# Design review of a nanobody against ferrous iron transport protein A

Target, ferrous iron transport protein A from Eubacteriales: MKENLHATKKANALCDLKKGQFGCVNGLDSSEGMNRRLQDIGLIEGTTVECVQLSPGGELAAYLVRGAVMALRTEDAAKVYINKM

Starting binder, a nanobody of 121 residues: QVQLQESGGGLVQPGGSLRLSCAASGRIGSRYIVSWFRQAPGKEREFVAVADIFGGITFYADSVQGRFTVSRDDAKNTVYLQMNSLKPEDTAVYYCAILIREGQSNAKTYWGQGTQVTVSS

Co-folded model of the target and the binder:
Amino acid sequence: MKENLHATKKANALCDLKKGQFGCVNGLDSSEGMNRRLQDIGLIEGTTVECVQLSPGGELAAYLVRGAVMALRTEDAAKVYINKM
Amino acid sequence: QVQLQESGGGLVQPGGSLRLSCAASGRIGSRYIVSWFRQAPGKEREFVAVADIFGGITFYADSVQGRFTVSRDDAKNTVYLQMNSLKPEDTAVYYCAILIREGQSNAKTYWGQGTQVTVSS
């Protein structure tokens, strides 16, 4: 008997959150240098994040991480995998 | 450990300006993210502005875009929120929050006590 091992369909990324949605970081899929930068801003496995605002053009978003807000380009946020909450 | 102190709040008429300061004591280095929040009575805390020095990104809440500017002075361990063209809707307690790296894989957020801004005739 096979079963869905995950509730979400393939990895969702941070950039998939709409305003007001939460996710829990579960992986990074960038180069070593870029992964280090993302970790430095607190995007490490197990961290809860919330999308608090999207830019009008969709190229940037603001995320609440550990009580502070940070902005990321969509291309960078696409490399941060999450489980939606 | 880091302690934050906001200042610069007060009573101002509509159309006026204020500059809030958030002074940090302790070790904050140069790789930190500052964000400003505000909370009006009976409302949830909302973000106001963020400056991400890793990529030079500054992002503002829609309600303050074009009127508020975030800056920092690393020599003084101080971050600023310049608020121009103030409206009564900007009345709130304003908080700074600083997210800094502590250790190899840790980041921690520090908060100030808040400073009251009141915009009224």

All structures, and the effect of each substitution, were inferred by computation rather than measured. Numbering runs sequentially along each chain, without an antibody scheme.

The site combined a target helix bearing Asp40 and Ile41 with neighboring strands, including the hydrophobic run Ala68, Val69, Met70 and Ala71. In the starting binder, Ile33 and Phe54 met target Ile41, while Arg31 and Arg101 formed salt bridges with target Asp40. Binder Phe37, Phe47 and Val50 gathered around target Val69, and binder Phe59 lay across the strands.

## Ser35Tyr

The binder was altered by Ser35Tyr, and its predicted grip on the target loosened. This CDR1 serine had only grazed target Ala68 and Val69, and the mutant could not be placed with confidence. A tyrosine ring may have needed more room than the strand left.

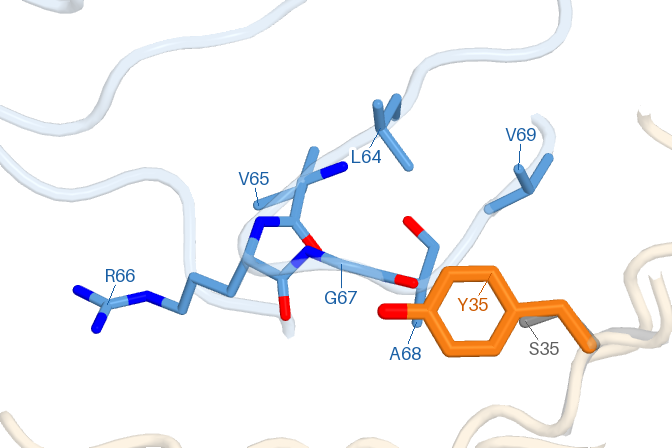
Ser35Tyr is laid onto the earlier pose beside target Leu64 through Val69, with the old side chain gray, the new one orange and target residues blue. Here and below, any dashes link polar atoms that lie close in one sampled model; a bond that most other predictions lack is treated as absent in the text.

## Gly55Asn

Mutant Gly55Asn was predicted to be affinity-lowering. The CDR2 glycine had made no lasting contact with the target, yet the asparagine version had no reliable binding pose. Glycine allows backbone angles that other residues find costly, so loop shape may have been involved.

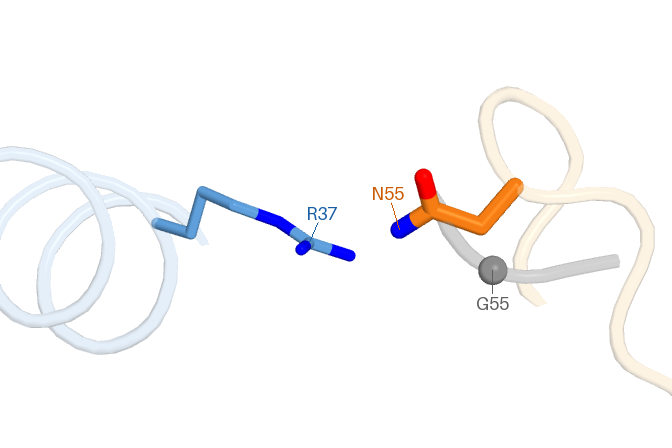
Gly55Asn is overlaid on the earlier pose near target Arg37.

## Gly55Arg

Where Gly55Arg was made, the binder's modelled affinity slipped. Again there was no steady contact to lose, and the mutant's placement was uncertain. Since both a small neutral side chain and a long charged one fared worse, a need for glycine's size or flexibility seemed likelier than charge repulsion alone.

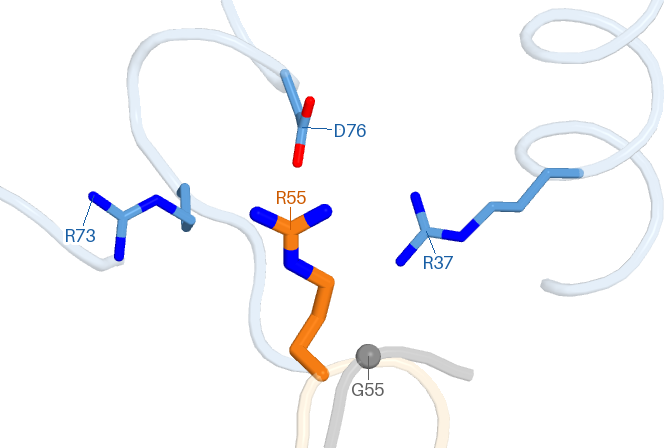
Gly55Arg is shown with target Arg37, Arg73 and Asp76.

## Ile33Gln/Leu99Met

Ile33Gln/Leu99Met was tried, and computed binding dropped. In the reference (the best design so far), CDR1 Ile33 rested on target Ile41 and Met70, and CDR3 Leu99 on target Ala68. The mutant gave no trustworthy pose. A polar amide would plausibly suit that hydrophobic patch poorly, but the two substitutions could not be judged separately.

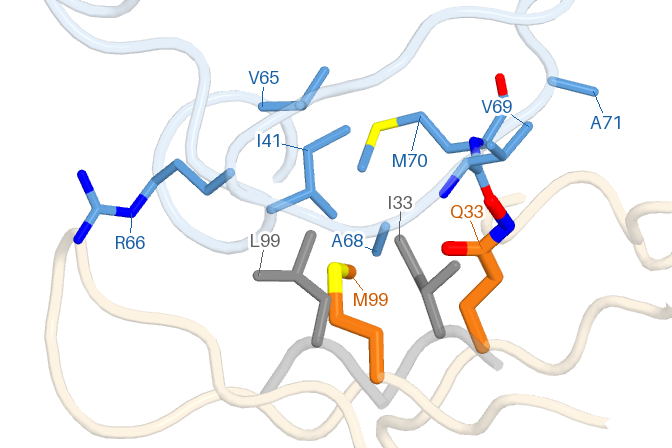
Ile33Gln/Leu99Met is shown with target residues including Ile41, Ala68 and Met70.

## Phe54Leu

The complex bearing Phe54Leu was predicted to be looser than the reference. The CDR2 ring had lain against target Ile41, whereas the leucine's contacts could not be assigned reliably. Leucine is also hydrophobic, which suggested that the ring's reach or flat shape mattered beside the helix.

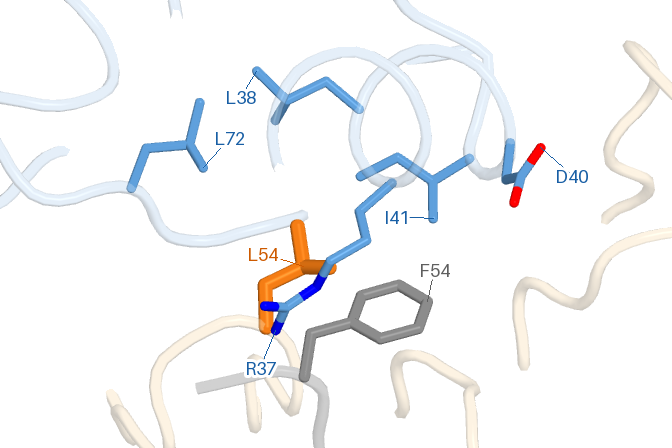
Phe54Leu is shown with target Arg37, Leu38, Asp40, Ile41 and Leu72.

## Ile57Tyr

Altering the binder by Ile57Tyr weakened its predicted hold. Ile57, in CDR2, had packed against target Leu60 and Ala71, and no dependable arrangement emerged with tyrosine. The longer ring and its polar tip may have fitted these aliphatic neighbors less well.

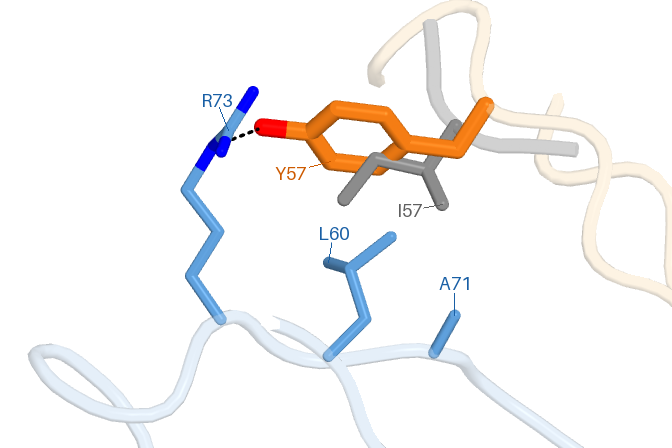
Ile57Tyr is shown with target Leu60, Ala71 and Arg73.

## Phe59Trp

Mutant Phe59Trp was classed as affinity-lowering in the prediction. This CDR2 phenylalanine had spanned target Gln53, Ser55, Ala61, Ala62 and Ala71. With tryptophan the pose was uncertain, perhaps because the larger ring could not settle on the same surface. The starting design remained the reference.

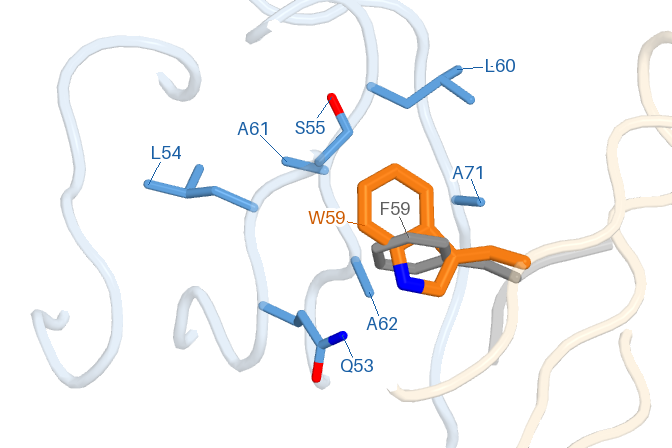
Phe59Trp is shown with target residues including Gln53, Ser55, Ala61, Ala62 and Ala71.

## Tyr32Ala

Where Tyr32Ala was made, predicted affinity climbed. Neither residue at this CDR1 position held a steady contact with the target. Elsewhere, binder Ile57 exchanged its packing against target Ala71 for packing against Arg73. Removing the ring may have let the loops settle differently, although the contacts did not clearly explain the gain. Ala32 was carried forward in the new reference.

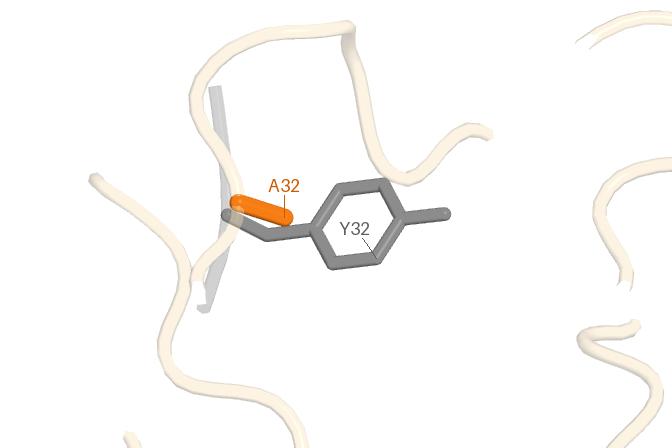
Tyr32Ala is shown with no target residue close enough to be drawn.

## Val34Met

Val34Met was tried, and modelled binding fell sharply. The CDR1 valine had no persistent target contact, and the mutant could not be positioned with confidence. Any explanation had to be indirect: a longer side chain might have disturbed the nanobody's own packing beneath neighboring Ile33.

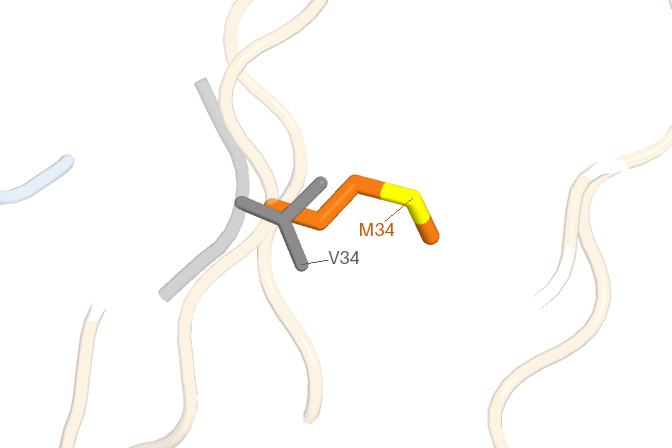
Val34Met is laid onto the earlier pose, with no target residue near enough to draw.

## Thr109Leu

The complex bearing Thr109Leu was predicted to be far tighter than the reference. The CDR3 threonine had hydrogen-bonded to the backbone of target Arg66, while leucine packed against target Ala68, a contact that binder Leu99 gave up.

Other parts of the interface changed too. Binder Arg31 gained a backbone hydrogen bond to target Arg37, binder Phe47 reached target Gln53, and binder Ala51 paired backbone to backbone with target Ala71. A nonpolar side chain beside the alanine apparently allowed better seating across the site. Leu109 joined Ala32 in the reference.

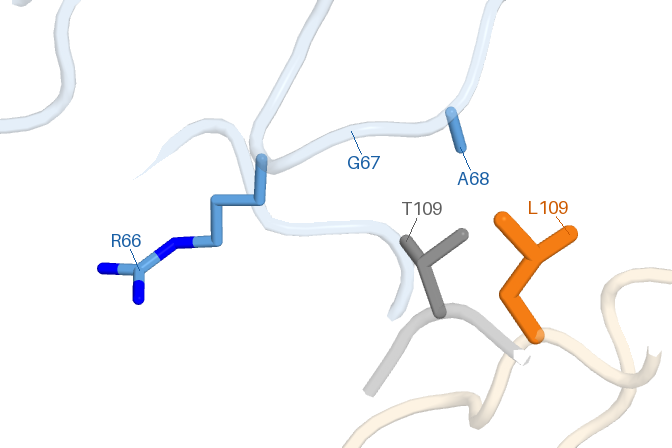
Thr109Leu is shown with target Arg66, Gly67 and Ala68.

## Leu99Glu

The binder was altered by Leu99Glu, and its computed grip loosened greatly. CDR3 Leu99 had by now come to rest on target Ile41. Glutamate instead lay against target Arg37 and formed a salt bridge with it, but also approached the like charge of target Asp76.

The pose shifted, with binder Arg31 leaving target Arg37 for Arg73 and Glu75, and binder Val50 losing target Val69. The new ion pairs apparently did not repay the lost hydrophobic packing and the nearby repulsion.

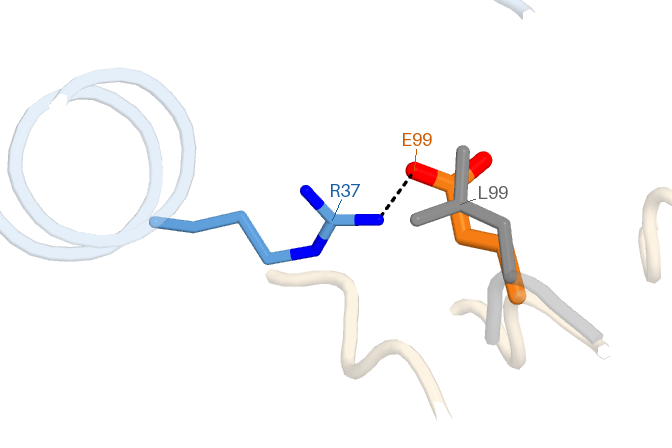
Leu99Glu is shown with target Arg37, the old binder laid onto the new pose.

## Val50Asp

Mutant Val50Asp was predicted to be strongly affinity-lowering. Val50, in CDR2, had sat against target Val69 and Met70, and no reliable complex emerged with aspartate. Burying a carboxylate against these nonpolar side chains would probably strip away its water without supplying a partner for the charge.

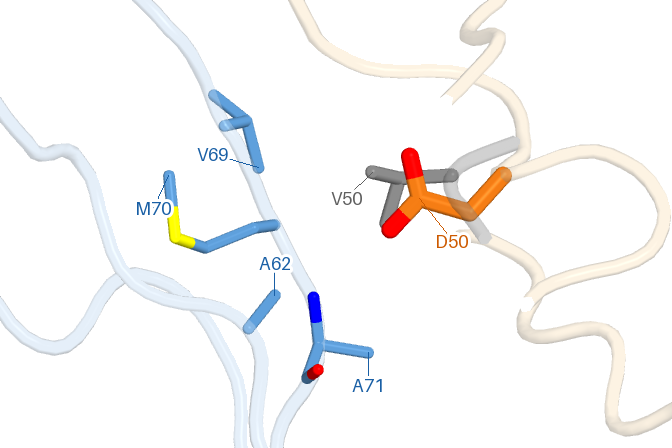
Val50Asp is overlaid on the earlier pose with target Ala62, Val69, Met70 and Ala71.

## Ile53Thr/Leu109Ile

Where Ile53Thr/Leu109Ile was made, expected affinity fell steeply. In the current reference, CDR2 Ile53 nestled among target Met34, Ile41, Met70 and Leu72, with backbone hydrogen bonds to target Arg37 and Ala71. Binder Leu109 covered target Ala68. The mutant's pose was unresolved. A smaller, polar threonine may have filled the hydrophobic pocket poorly, but the altered branching at position 109 could also have contributed.

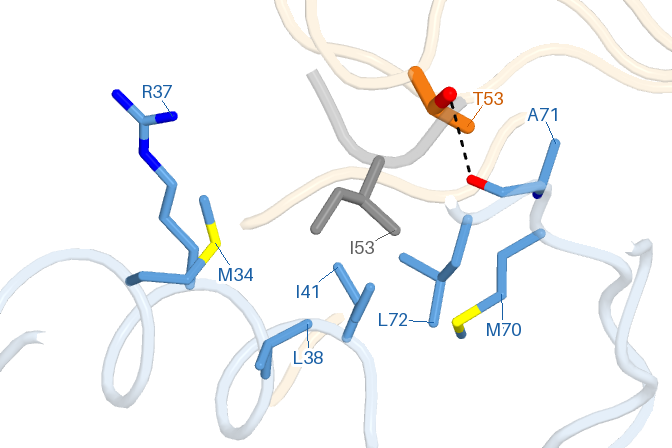
Ile53Thr is shown with target residues including Met34, Ile41, Met70 and Leu72.

## Ile53Gly

Ile53Gly was tried alone, and predicted binding dropped by a wide margin. Glycine removed the side chain that had bridged Met34 and Ile41 on the target helix and Met70 and Leu72 on its strand, leaving no convincing pose. This single substitution showed that position 53 mattered in its own right, probably through filling that pocket.

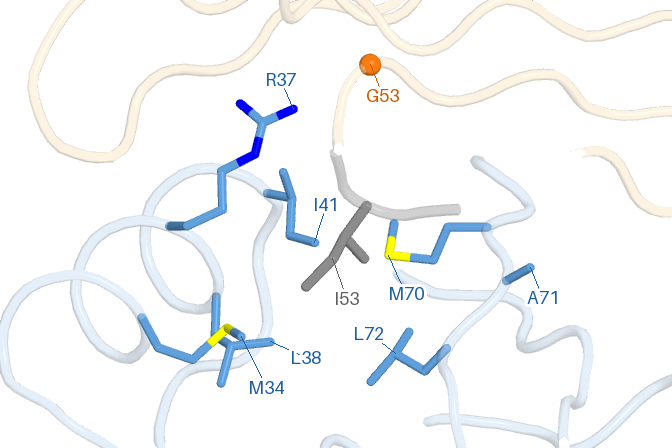
Ile53Gly is laid onto the earlier pose among target residues including Met34, Ile41, Met70 and Leu72.

## Ile100Asn/Ala107Ser

The complex bearing Ile100Asn/Ala107Ser was modelled as tighter than the reference. Both positions lay in CDR3, and neither residue at 100 engaged the target steadily. Ser107 kept alanine's backbone pairing with target Asp40 and added further hydrogen bonding to it, while binder Leu109 extended onto target Gly67.

A hydroxyl beside a carboxylate offered a plausible explanation, although an indirect effect of Asn100 could not be excluded. Both substitutions entered the reference alongside Ala32 and Leu109.

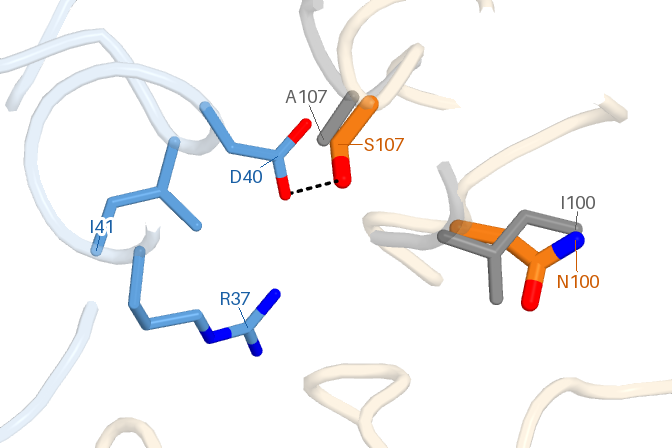
Ile100Asn/Ala107Ser is shown with target Arg37, Asp40 and Ile41.

## Arg31Asp/Ile53Gly

Altering the binder by Arg31Asp/Ile53Gly loosened its predicted grip. CDR1 Arg31 had packed against target Arg37 and made a backbone hydrogen bond to it despite their like charges, while binder Ile53 had filled its pocket. Neither replacement kept a steady contact, so aspartate gained no salt bridge.

Binder Phe47, Val50 and Ala51 lost their respective contacts with target Gln53, Met70 and Ala71. Meanwhile, binder Phe54, Ile57 and Leu99 picked up target Arg37, Leu60 and Ala68. The setback was milder than with Ile53Gly alone, but the reference had changed, so the difference could not be credited to Asp31.

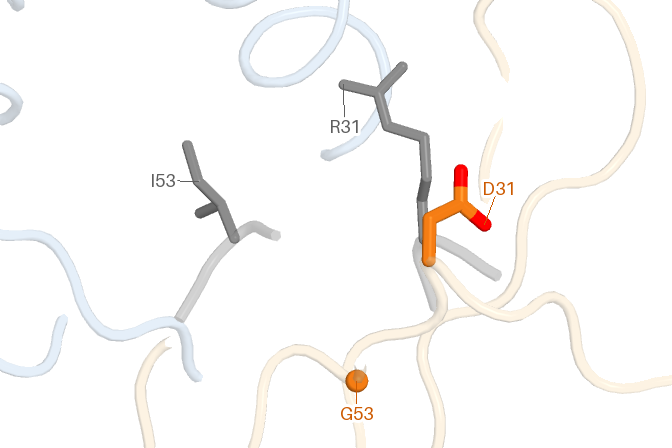
Arg31Asp/Ile53Gly is shown with the old binder laid onto the new pose and no target residue close enough to draw.

## Gly103Arg

Mutant Gly103Arg was computed to be strongly affinity-lowering. The CDR3 glycine had made no steady contact, and arginine merely brushed target Arg36 and Asp40. Binder Ser107 lost its previous hydrogen bonds with target Asp40, bonding instead through its side chain to that residue's backbone. The arginine may have reshaped the loop while offering little in return, and it was not retained.

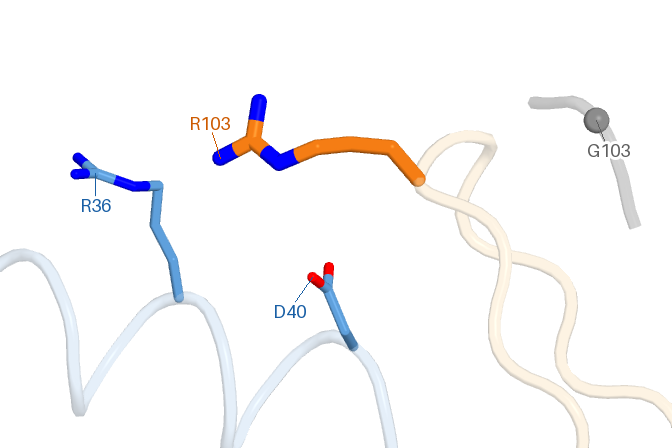
Gly103Arg is shown with target Arg36 and Asp40, the old binder laid onto the new pose.

## Tyr32Ala/Ile100Asn/Ala107Ser/Thr109Leu

The best design carried Tyr32Ala/Ile100Asn/Ala107Ser/Thr109Leu. It was predicted to bind far better than the starting nanobody, and its interface was modelled with confidence.

Final binder: QVQLQESGGGLVQPGGSLRLSCAASGRIGSRAIVSWFRQAPGKEREFVAVADIFGGITFYADSVQGRFTVSRDDAKNTVYLQMNSLKPEDTAVYYCAILNREGQSNSKLYWGQGTQVTVSS

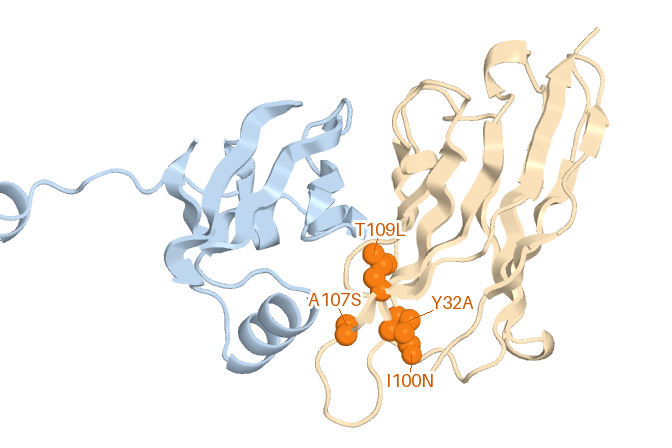
The whole final complex is shown with the target pale blue, the binder pale orange and the side chains that differ from the start as orange spheres.

## What the predictions favored

The predictions favored a hydrophobic binder surface spanning the target's helix and strands. Binder Ile53 filled the pocket of target Met34, Ile41, Met70 and Leu72. Around it, aliphatic side chains at binder positions 33, 50 and 99 covered target Ile41, Val69 and Met70, with framework Phe37 and Phe47 also meeting Val69. Leucine at binder position 109, against target Gly67 and Ala68, brought the largest predicted gain. Phenylalanine was preferred to leucine at 54 and to tryptophan at 59, although both comparisons were made in the starting design.

Polar contacts completed the favored interface. Target Asp40 took a salt bridge from binder Arg101 and hydrogen bonds from Ser107, which was only tested together with Asn100. Target Gln53 bonded to binder Tyr60 and Asp62, and target Ala71 paired with the CDR2 backbone. Among binder positions with little or no target contact, the predictions preferred alanine at 32, valine at 34, serine at 35 and glycine at 55 and 103 to the larger alternatives examined.

The changes to avoid, by these predictions, were acidic residues at binder positions 50 and 99, loss of the side chain at 53, bulkier aromatics at 35, 57 and 59, and replacement of the glycines at 55 and 103.